# Reading a Binder Surface Against a Single-Stranded DNA-Binding Protein

The target is a bacterial single-stranded DNA-binding protein, one of a family that coats and protects exposed single strands of DNA.

Target sequence: MTIRTQQSISGFIASDPQLTQTERGDARFYARFGQENFRREDDGTFTKLETSFHNLVMYRATAERAYERFSKGDSFGAEGYLHEYSYERDGQATDGVEFVAKKIGHDTARTQYDVDRSQRSASQDTPARGQRRAFESPQKRPSTSAPALGR

The binder is a helical miniprotein of 91 residues, and it serves as the first baseline.

Starting binder sequence: MKRENLEKLIKLVEELLEFFEKGGNVQSEEYERKMNKIERVLRDDSIEIGVLPEAQKFQNDMYRLVLKGGNQREEAIKVSRKFLKELKARL

This is the structural model for those sequences.
Amino acid sequence: MTIRTQQSISGFIASDPQLTQTERGDARFYARFGQENFRREDDGTFTKLETSFHNLVMYRATAERAYERFSKGDSFGAEGYLHEYSYERDGQATDGVEFVAKKIGHDTARTQYDVDRSQRSASQDTPARGQRRAFESPQKRPSTSAPALGR
Amino acid sequence: MKRENLEKLIKLVEELLEFFEKGGNVQSEEYERKMNKIERVLRDDSIEIGVLPEAQKFQNDMYRLVLKGGNQREEAIKVSRKFLKELKARL
């Protein structure tokens, strides 16, 4: 048996996350994310390039959990796939791309956090952590919107 | 772009520009609130027809100003004025 690998990205959340529903009723997370870029010079040093920005998308339970746990400025790593699509804008065919994350986590090199392990003792009838009742604007979710980040 | 969204965006970008002209800066919570409103309208408008390139450039330019640190007021005014002009050209 060999080590299984998947496509991955890393970056930081650049816009306030939005949680919406698809027409089928599935949760959908959307945010812009940024990536630092570098060019290796002939002498082995690196020149920093402009930060690029892209679309990050998640669905269903992954989207709901990420909405609770990620805010603008957070650094992350994610496993998933690129979704490429085409559309027409002003009479011109235009290409778009988004990264669809299946798994996402905070970058421990840039983020300090505590892990809640209470579900390992869920047989003790511990009340469930916060229940979401309706979709709302990201700005109305204070428990997930106050990161202490340098980016 | 729907006419309603265009008019809403023009108003919101005008409010953002006025905020900077009165001494506001990109590191403040008020900037964050104003920018979030703009991005909500942009996202709602783009869901079925895709992203407007000048709107995406506006967002990316503002993100870069935030990353630079400091108040970035003069450049934020320039970026906001450019986008406002582009929106008004669509009326």

The target site is mostly a strand surface. Aromatic residues F12, Y30, F53, Y85 and Y87 lie among the positively charged R28, R32 and R89, with N55 and V57 nearby. Loops at the edges add S15, D16, E50, T51, K72 and D90. It is therefore a surface with greasy patches, many positive charges and a few negative ones.

On the binder, helix 4 runs across much of this site: N60 and Y63 meet target F53, and R64 reaches target E50 and T51. Helices 2 and 3 cover target D16, K72, Q18 and Y30, while R90 on helix 5 pairs with target D90.

The structures here are computed, and every shift in binding is likewise a prediction, not a measurement. Each variant is compared with the baseline of the moment, which changes only when a variant is carried forward.

## 1. R43->Y + R90->Q

Q: Binder R43, on helix 3, packs against target Q18 and Y30 but sits near the like-charged R28. Binder R90, on helix 5, forms a salt bridge with target D90, close to R89. What happens when both arginines become uncharged?

A: The pair is expected to reduce affinity greatly, so the baseline stands. The variant has no dependable predicted placement, and its new contacts cannot be read. One likely factor is that Q90 has no charge with which to pair with D90, but the two substitutions come together and the blame cannot be divided.

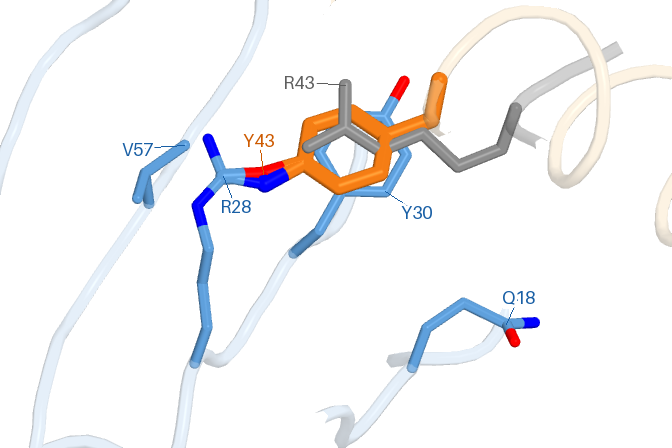
Close-up of R43->Y, with the old side chain in gray, the new one in orange and target residues Q18, R28, Y30 and V57 in blue. Here and below, any dashes link polar atoms that lie close in one sampled model; the text follows the consensus of the predictions, so the two can differ.

## 2. Q56->R + R64->K

Q: Two helix 4 residues change. Binder Q56 packs on target R32; binder R64 packs on E50 and F53 and hydrogen-bonds to the backbone of T51. Can the first gain a charge and the second swap one positive side chain for another?

A: A large drop in affinity is expected, and neither substitution is kept. The model does not settle on a trustworthy pose. R56 would bring a positive charge towards the positive R32, which may be unfavorable, although the part played by K64 remains unknown.

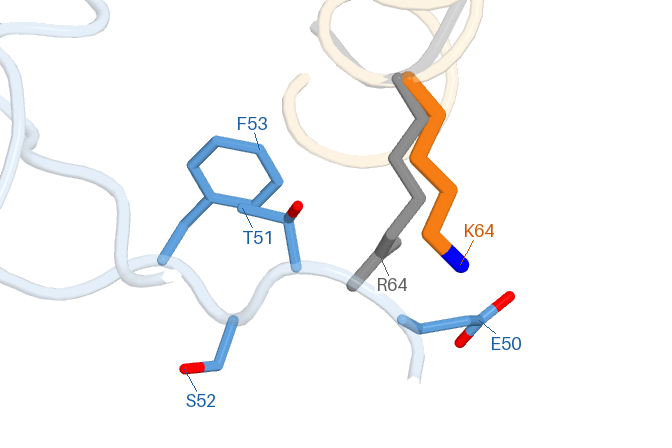
Close-up of R64->K, with the variant laid onto the earlier design's pose and target residues E50, T51, S52 and F53 drawn.

## 3. R33->N

Q: Binder R33, on helix 2, has no lasting contact with the target. Does it matter if this long, charged side chain becomes a short, polar one?

A: It does: this variant is expected to enhance affinity, and N33 joins the baseline. N33 makes no lasting contact either. The visible change is on helix 4, where binder Q56 now hydrogen-bonds to target R32. Nothing at position 33 itself explains the gain.

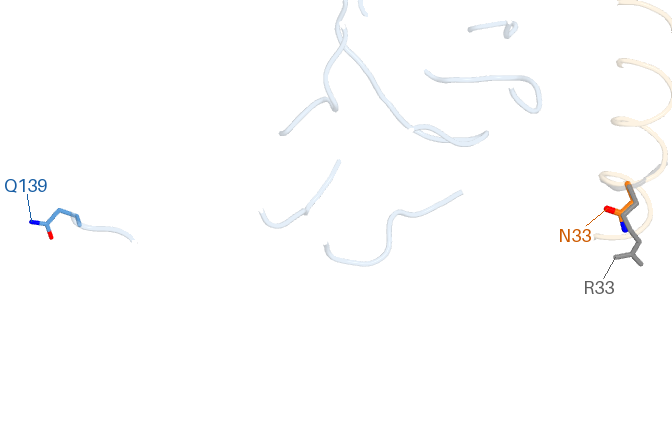
Close-up of R33->N, with target residue Q139 drawn.

## 4. N60->D

Q: Binder N60, on helix 4, hydrogen-bonds to target R32 and packs on F53. Would a negative charge of nearly the same size serve better beside that arginine?

A: Here the substitution is expected to reduce affinity, so N60 remains in the baseline. D60 does form a salt bridge with R32 and still packs on F53, but binder Q56 loses its hydrogen bond to the same arginine. The new charge pairing may come at the expense of that neighboring contact.

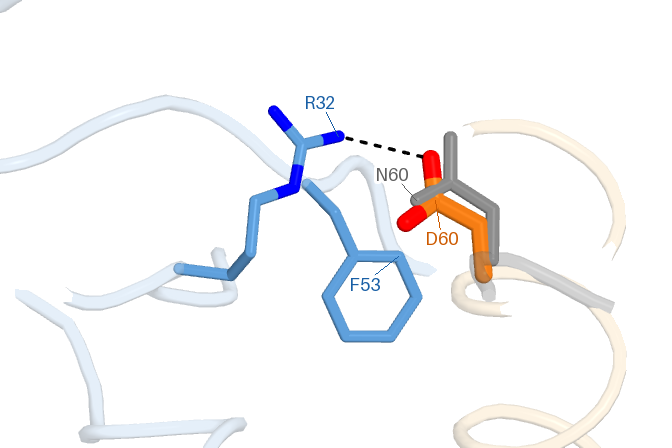
Close-up of N60->D, with target residues R32 and F53 drawn.

## 5. Q56->M + R64->Q

Q: In the current baseline, binder Q56 packs on and hydrogen-bonds to target R32. Binder R64 packs on E50 and F53, forms a salt bridge with E50 and bonds to the backbone of T51. What if Q56 becomes nonpolar and R64 loses its charge?

A: Affinity is expected to fall sharply, and the baseline is unchanged. No reliable arrangement emerges from which to read contacts. Q64 cannot form a salt bridge with E50, a plausible part of the loss, but M56 arrives with it and the two effects cannot be separated.

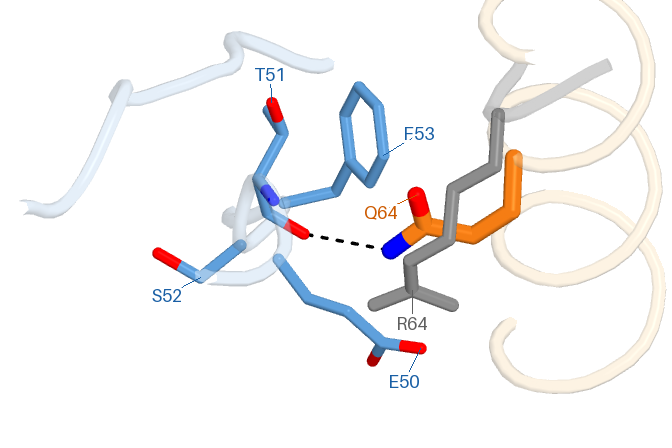
Close-up of R64->Q, with target residues E50, T51, S52 and F53 drawn.

## 6. G50->A

Q: Binder G50 lies in the loop before helix 4 and only grazes target Y87. Can this spot take one extra methyl group?

A: Even this small addition is expected to reduce affinity by a large margin, so G50 stays. A50 has no lasting contact with the target, and binder Q56 loses both its packing and its hydrogen bond to R32. The loop may have little room for a side chain, though that is only an inference.

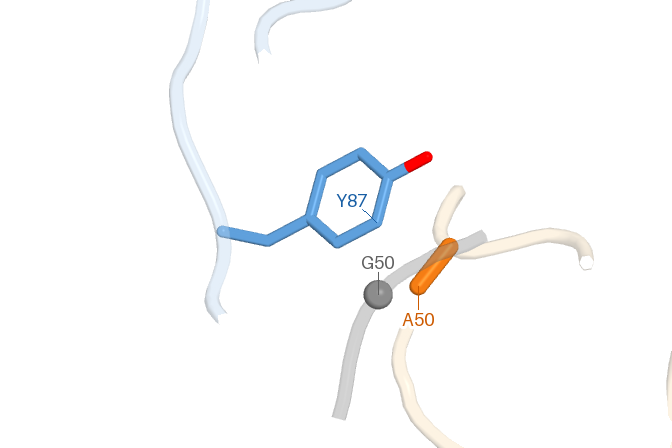
Close-up of G50->A, with target residue Y87 drawn.

## 7. N36->W

Q: Binder N36, on helix 2, packs on target D16 and hydrogen-bonds to K72. Could a large aromatic side chain take over from this small polar one?

A: The variant is expected to bind much more weakly, and N36 is retained. Its predicted pose is too uncertain to list new contacts. Tryptophan's bulk may fit poorly where a small side chain sits between two charged target residues.

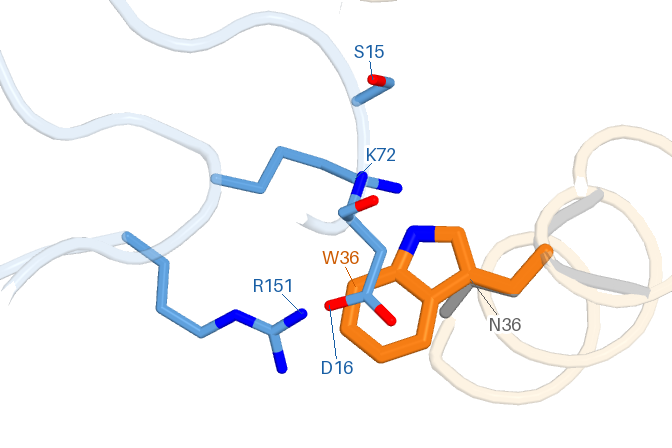
Close-up of N36->W, with the variant laid onto the earlier design's pose and target residues S15, D16, K72 and R151 drawn.

## 8. E39->D

Q: Binder E39, also on helix 2, lightly touches target S15, D16 and Q18. If the negative charge is kept but the side chain is shortened, is anything lost?

A: A great deal, by prediction: the substitution is expected to reduce affinity strongly, and E39 stays in place. The variant's pose is not dependable. Aspartate's shorter reach may matter, yet the light contacts of E39 do not account for so large an effect.

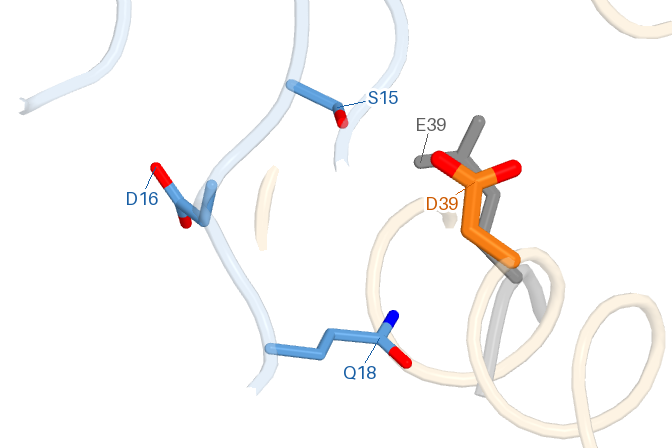
Close-up of E39->D, with target residues S15, D16 and Q18 drawn.

## 9. V51->E

Q: Binder V51, on helix 4, makes slight contact with target Y87. What does a longer, negatively charged side chain do there?

A: It is expected to cause a large loss of affinity, leaving the baseline as it was. The backbone of E51 does hydrogen-bond to Y87, but binder Q56 loses its packing and hydrogen bond at R32. A charged group may suit the space beside an aromatic ring less well than nonpolar valine.

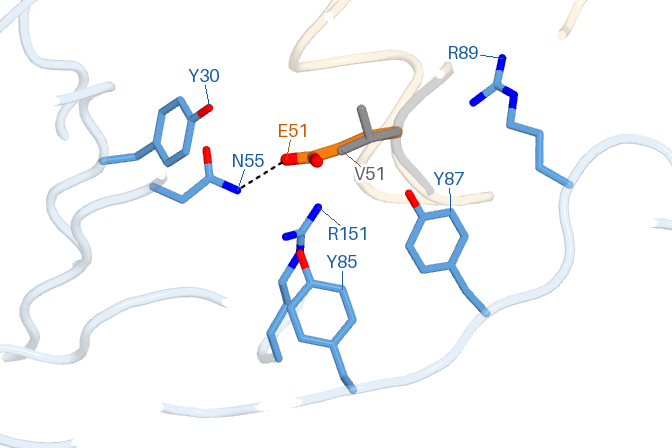
Close-up of V51->E, with the old binder laid onto the new pose and target residues Y30, N55, Y85, Y87, R89 and R151 drawn.

## 10. L52->Y

Q: Binder L52, on helix 4, packs on target R89. Might a larger side chain, both aromatic and able to hydrogen-bond, find more to hold?

A: It finds more partners, yet this variant is expected to reduce affinity, and L52 is kept. Y52 hydrogen-bonds to N55 and Y85 and packs on Y87, while binder R43 gains a hydrogen bond to Q18. In exchange, binder N36 loses its bond to K72 and R40 its packing on Q18. The contacts alone do not settle why the balance is unfavorable.

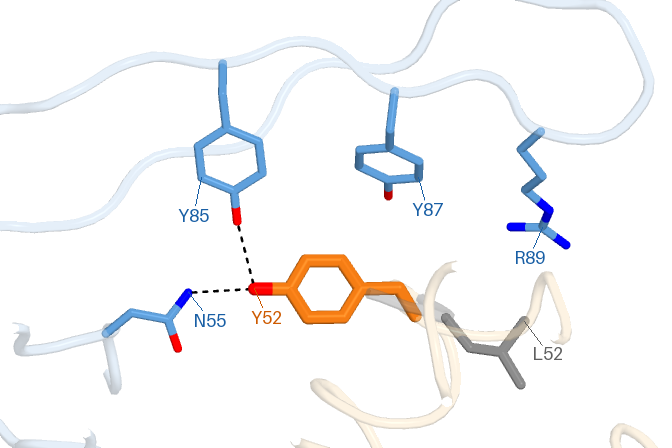
Close-up of L52->Y, with target residues N55, Y85, Y87 and R89 drawn.

## 11. R40->T

Q: Binder R40, on helix 2, packs on target Q18. Can a short, uncharged side chain replace it?

A: The prediction is strongly negative: the substitution is expected to reduce affinity by a wide margin, and R40 remains. The model offers no firm pose for T40. Threonine is probably too short to cover Q18 as arginine does.

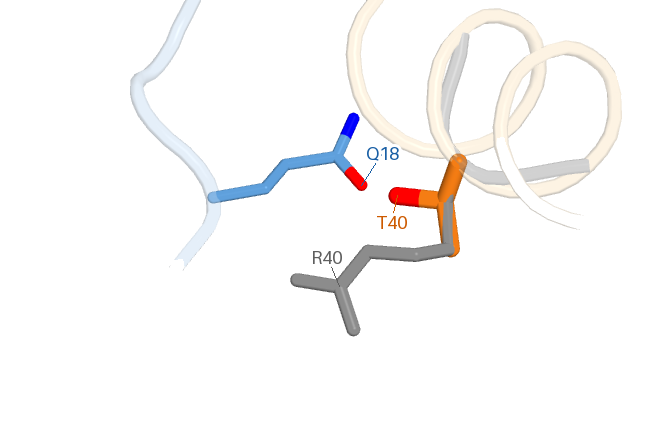
Close-up of R40->T, with the variant laid onto the earlier design's pose and target residue Q18 drawn.

## 12. D45->F

Q: Binder D45, on helix 3, has no lasting target contact. What follows when its negative charge gives way to a large aromatic ring?

A: Affinity is expected to improve, and F45 enters the baseline beside N33. F45 does not touch the target either. Elsewhere, binder I47 and L52 now pack on Y87 and R43 hydrogen-bonds to Q18, while N36 loses its bond to K72 and R40 its packing on Q18. The added nonpolar contact with Y87 may help, though how F45 brings it about is not visible.

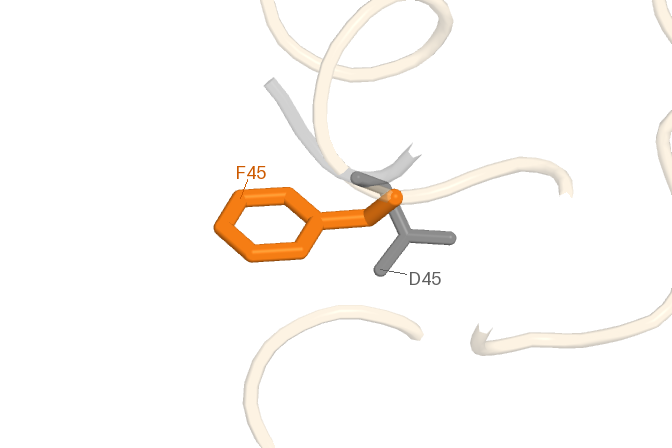
Close-up of D45->F, with no target residue close enough to be drawn.

## 13. N60->D

Q: The same helix 4 substitution returns on a baseline that now contains N33 and F45. Binder N60 again hydrogen-bonds to target R32 and packs on F53. Does the new setting change the answer?

A: Not in its favor: the variant is expected to reduce affinity, this time greatly, so N60 stays. D60 again forms its salt bridge with R32 and packs on F53. Binder N36 and E39 both gain contacts with K72, but Y63 stops packing on R32. That lost packing may offset some of the charge pairing, though it hardly explains the size of the drop.

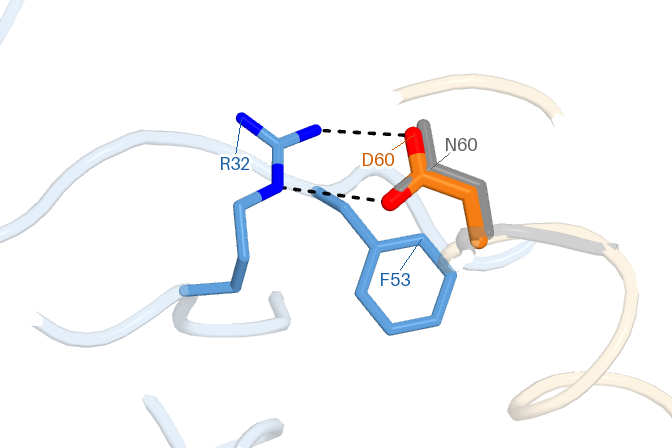
Close-up of N60->D on the later baseline, with the old binder laid onto the new pose and target residues R32 and F53 drawn.

## 14. N36->Y

Q: In this baseline, binder N36 packs on target D16 but no longer bonds to K72. Is an aromatic ring with a polar hydroxyl acceptable here?

A: This variant too is expected to lower affinity substantially, and N36 is kept. Y36 still packs on D16, while binder R43 moves close to the like-charged R28. As with tryptophan, the added bulk is a reasonable suspect, since the contact with D16 survives.

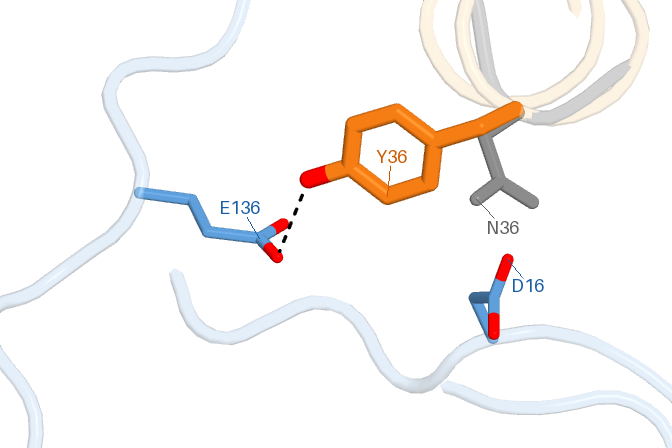
Close-up of N36->Y, with the old binder laid onto the new pose and target residues D16 and E136 drawn.

## 15. L42->P + N60->D

Q: Binder L42, in the loop between helices 2 and 3, has no lasting target contact. N60 still hydrogen-bonds to target R32 and packs on F53. What if the loop gains a proline as N60 becomes aspartate?

A: Together they are expected to enhance affinity, and both P42 and D60 enter the baseline. P42 only brushes Q18; D60 forms the familiar salt bridge with R32 and packs on F53. Binder E32 and N36 gain contacts with K72, and E39 packs on S15, while R43 loses its contacts with Q18. D60 alone fares badly on this same baseline, so its benefit seems to depend on P42, which is never tested by itself.

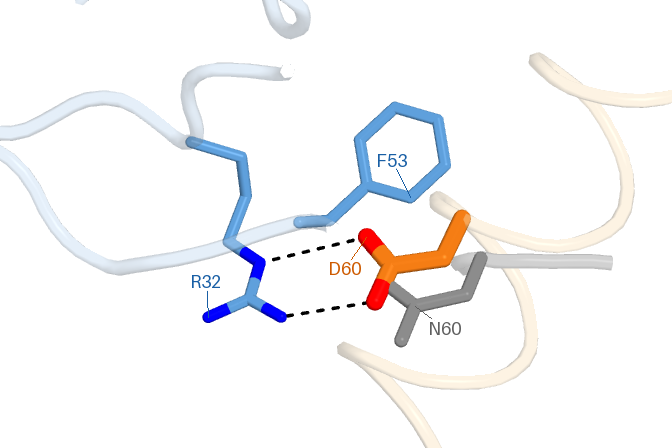
Close-up of N60->D in the paired variant, with target residues R32 and F53 drawn.

## 16. D44->E

Q: Binder D44, on helix 3, forms a salt bridge with target R28. Does a longer side chain with the same charge improve it?

A: The substitution is expected to leave affinity about the same, and D44 stays in the baseline. E44 forms the same salt bridge with R28. The shared negative charge probably matters more here than the difference in length.

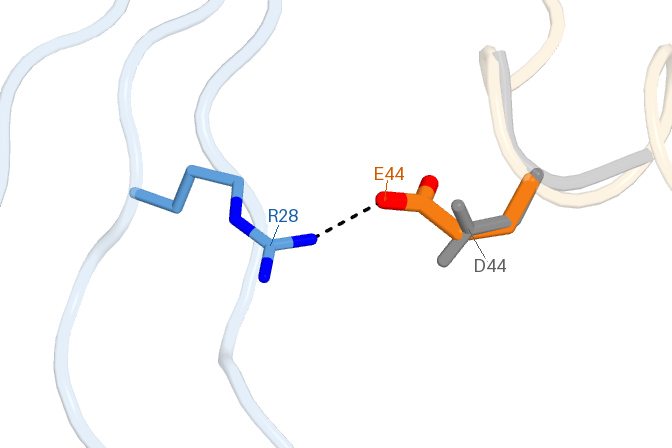
Close-up of D44->E, with target residue R28 drawn.

## 17. E32->L + R43->K

Q: Binder E32, on helix 2, forms a salt bridge with target K72. Binder R43 packs on Y30, forms a salt bridge with E98 and bonds to Q18 through its backbone, all near R28. Can E32 turn nonpolar while R43 becomes lysine?

A: Little net change in affinity is expected, and neither substitution is carried forward. L32 keeps only a faint contact with K72. K43 preserves the contacts of R43 and adds a hydrogen bond to Y85. That gain may offset the lost salt bridge, but the pair does not reveal each one's share.

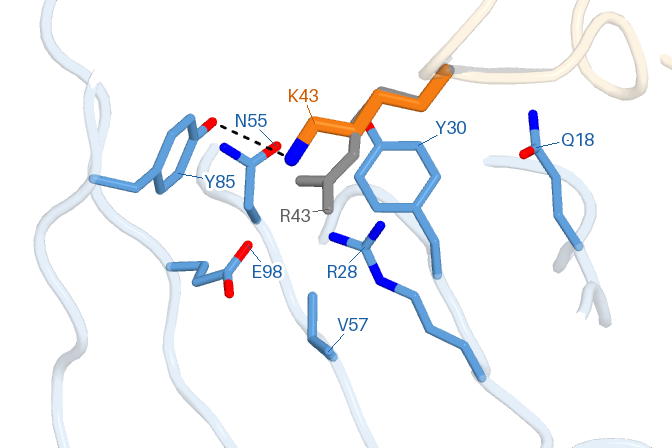
Close-up of R43->K, with target residues Q18, R28, Y30, N55, V57, Y85 and E98 drawn.

## 18. V41->A + E54->Q

Q: Binder V41, in the loop before helix 3, bonds to target Q18 through its backbone. Binder E54, on helix 4, forms a salt bridge with R89. What happens if the first shrinks and the second loses its charge?

A: The pair is expected to reduce affinity severely, so the baseline is unchanged. A41 keeps the backbone bond to Q18, but Q54 has no lasting contact. Binder G50 and P53 also lose their contacts with R89, and E32 its salt bridge with K72. Losing the negative charge opposite R89 is a likely contributor, though A41 cannot be cleared.

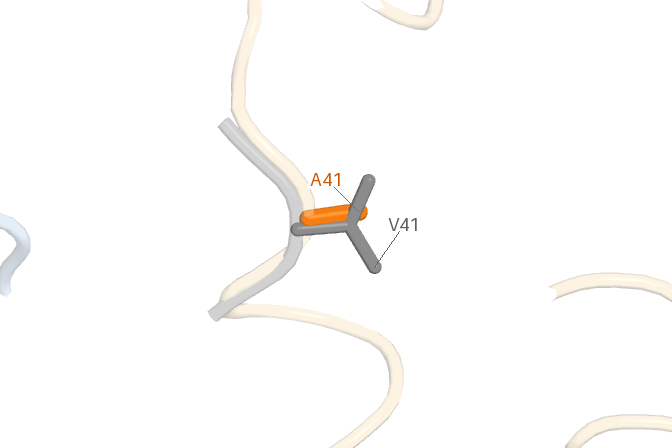
Close-up of V41->A, with no target residue close enough to be drawn.

## The design that remains

The overall best is the baseline carrying R33->N + D45->F + L42->P + N60->D. Its affinity is expected to be much higher than that of the starting binder, and its predicted interface is confident. Whether it binds in reality is unknown.

Final binder sequence: MKRENLEKLIKLVEELLEFFEKGGNVQSEEYENKMNKIERVPRDFSIEIGVLPEAQKFQDDMYRLVLKGGNQREEAIKVSRKFLKELKARL

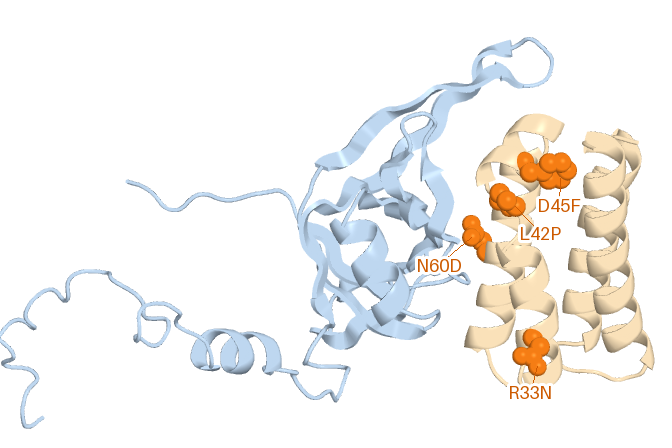
The whole final complex, with the target in pale blue, the binder in pale orange and the side chains that differ from the start shown as orange spheres.

## What this target wants from a binder

The predictions favor a helix 4 that matches the target's mixed surface. At position 64, arginine meets target E50, F53 and T51; both variants that replace it fare much worse, though Q56 changes each time as well. At 56, a polar, uncharged side chain suits R32, with the same doubt. At 54, a negative charge facing R89 looks valuable, though its removal is tested only alongside V41->A. Position 60 depends on its setting: aspartate pairs with R32 every time, yet is favored only together with P42.

Near target Y87, the predictions favor nonpolar side chains at 51 and 52 and glycine at 50. Tyrosine at 52 shows that extra contacts need not mean stronger predicted binding.

On helix 2, they favor a small polar residue at 36, glutamate at 39 and arginine at 40. Large aromatics at 36 are best avoided. Position 32 seems more tolerant, although leucine is tried there only with R43->K. On helix 3, a negative charge at 44 suits R28 at either length, and a positive one at 43 can reach E98 while packing on Y30.

Finally, residues away from the interface deserve attention. N33 and F45 improve the prediction without touching the target, for reasons the contacts do not fully show.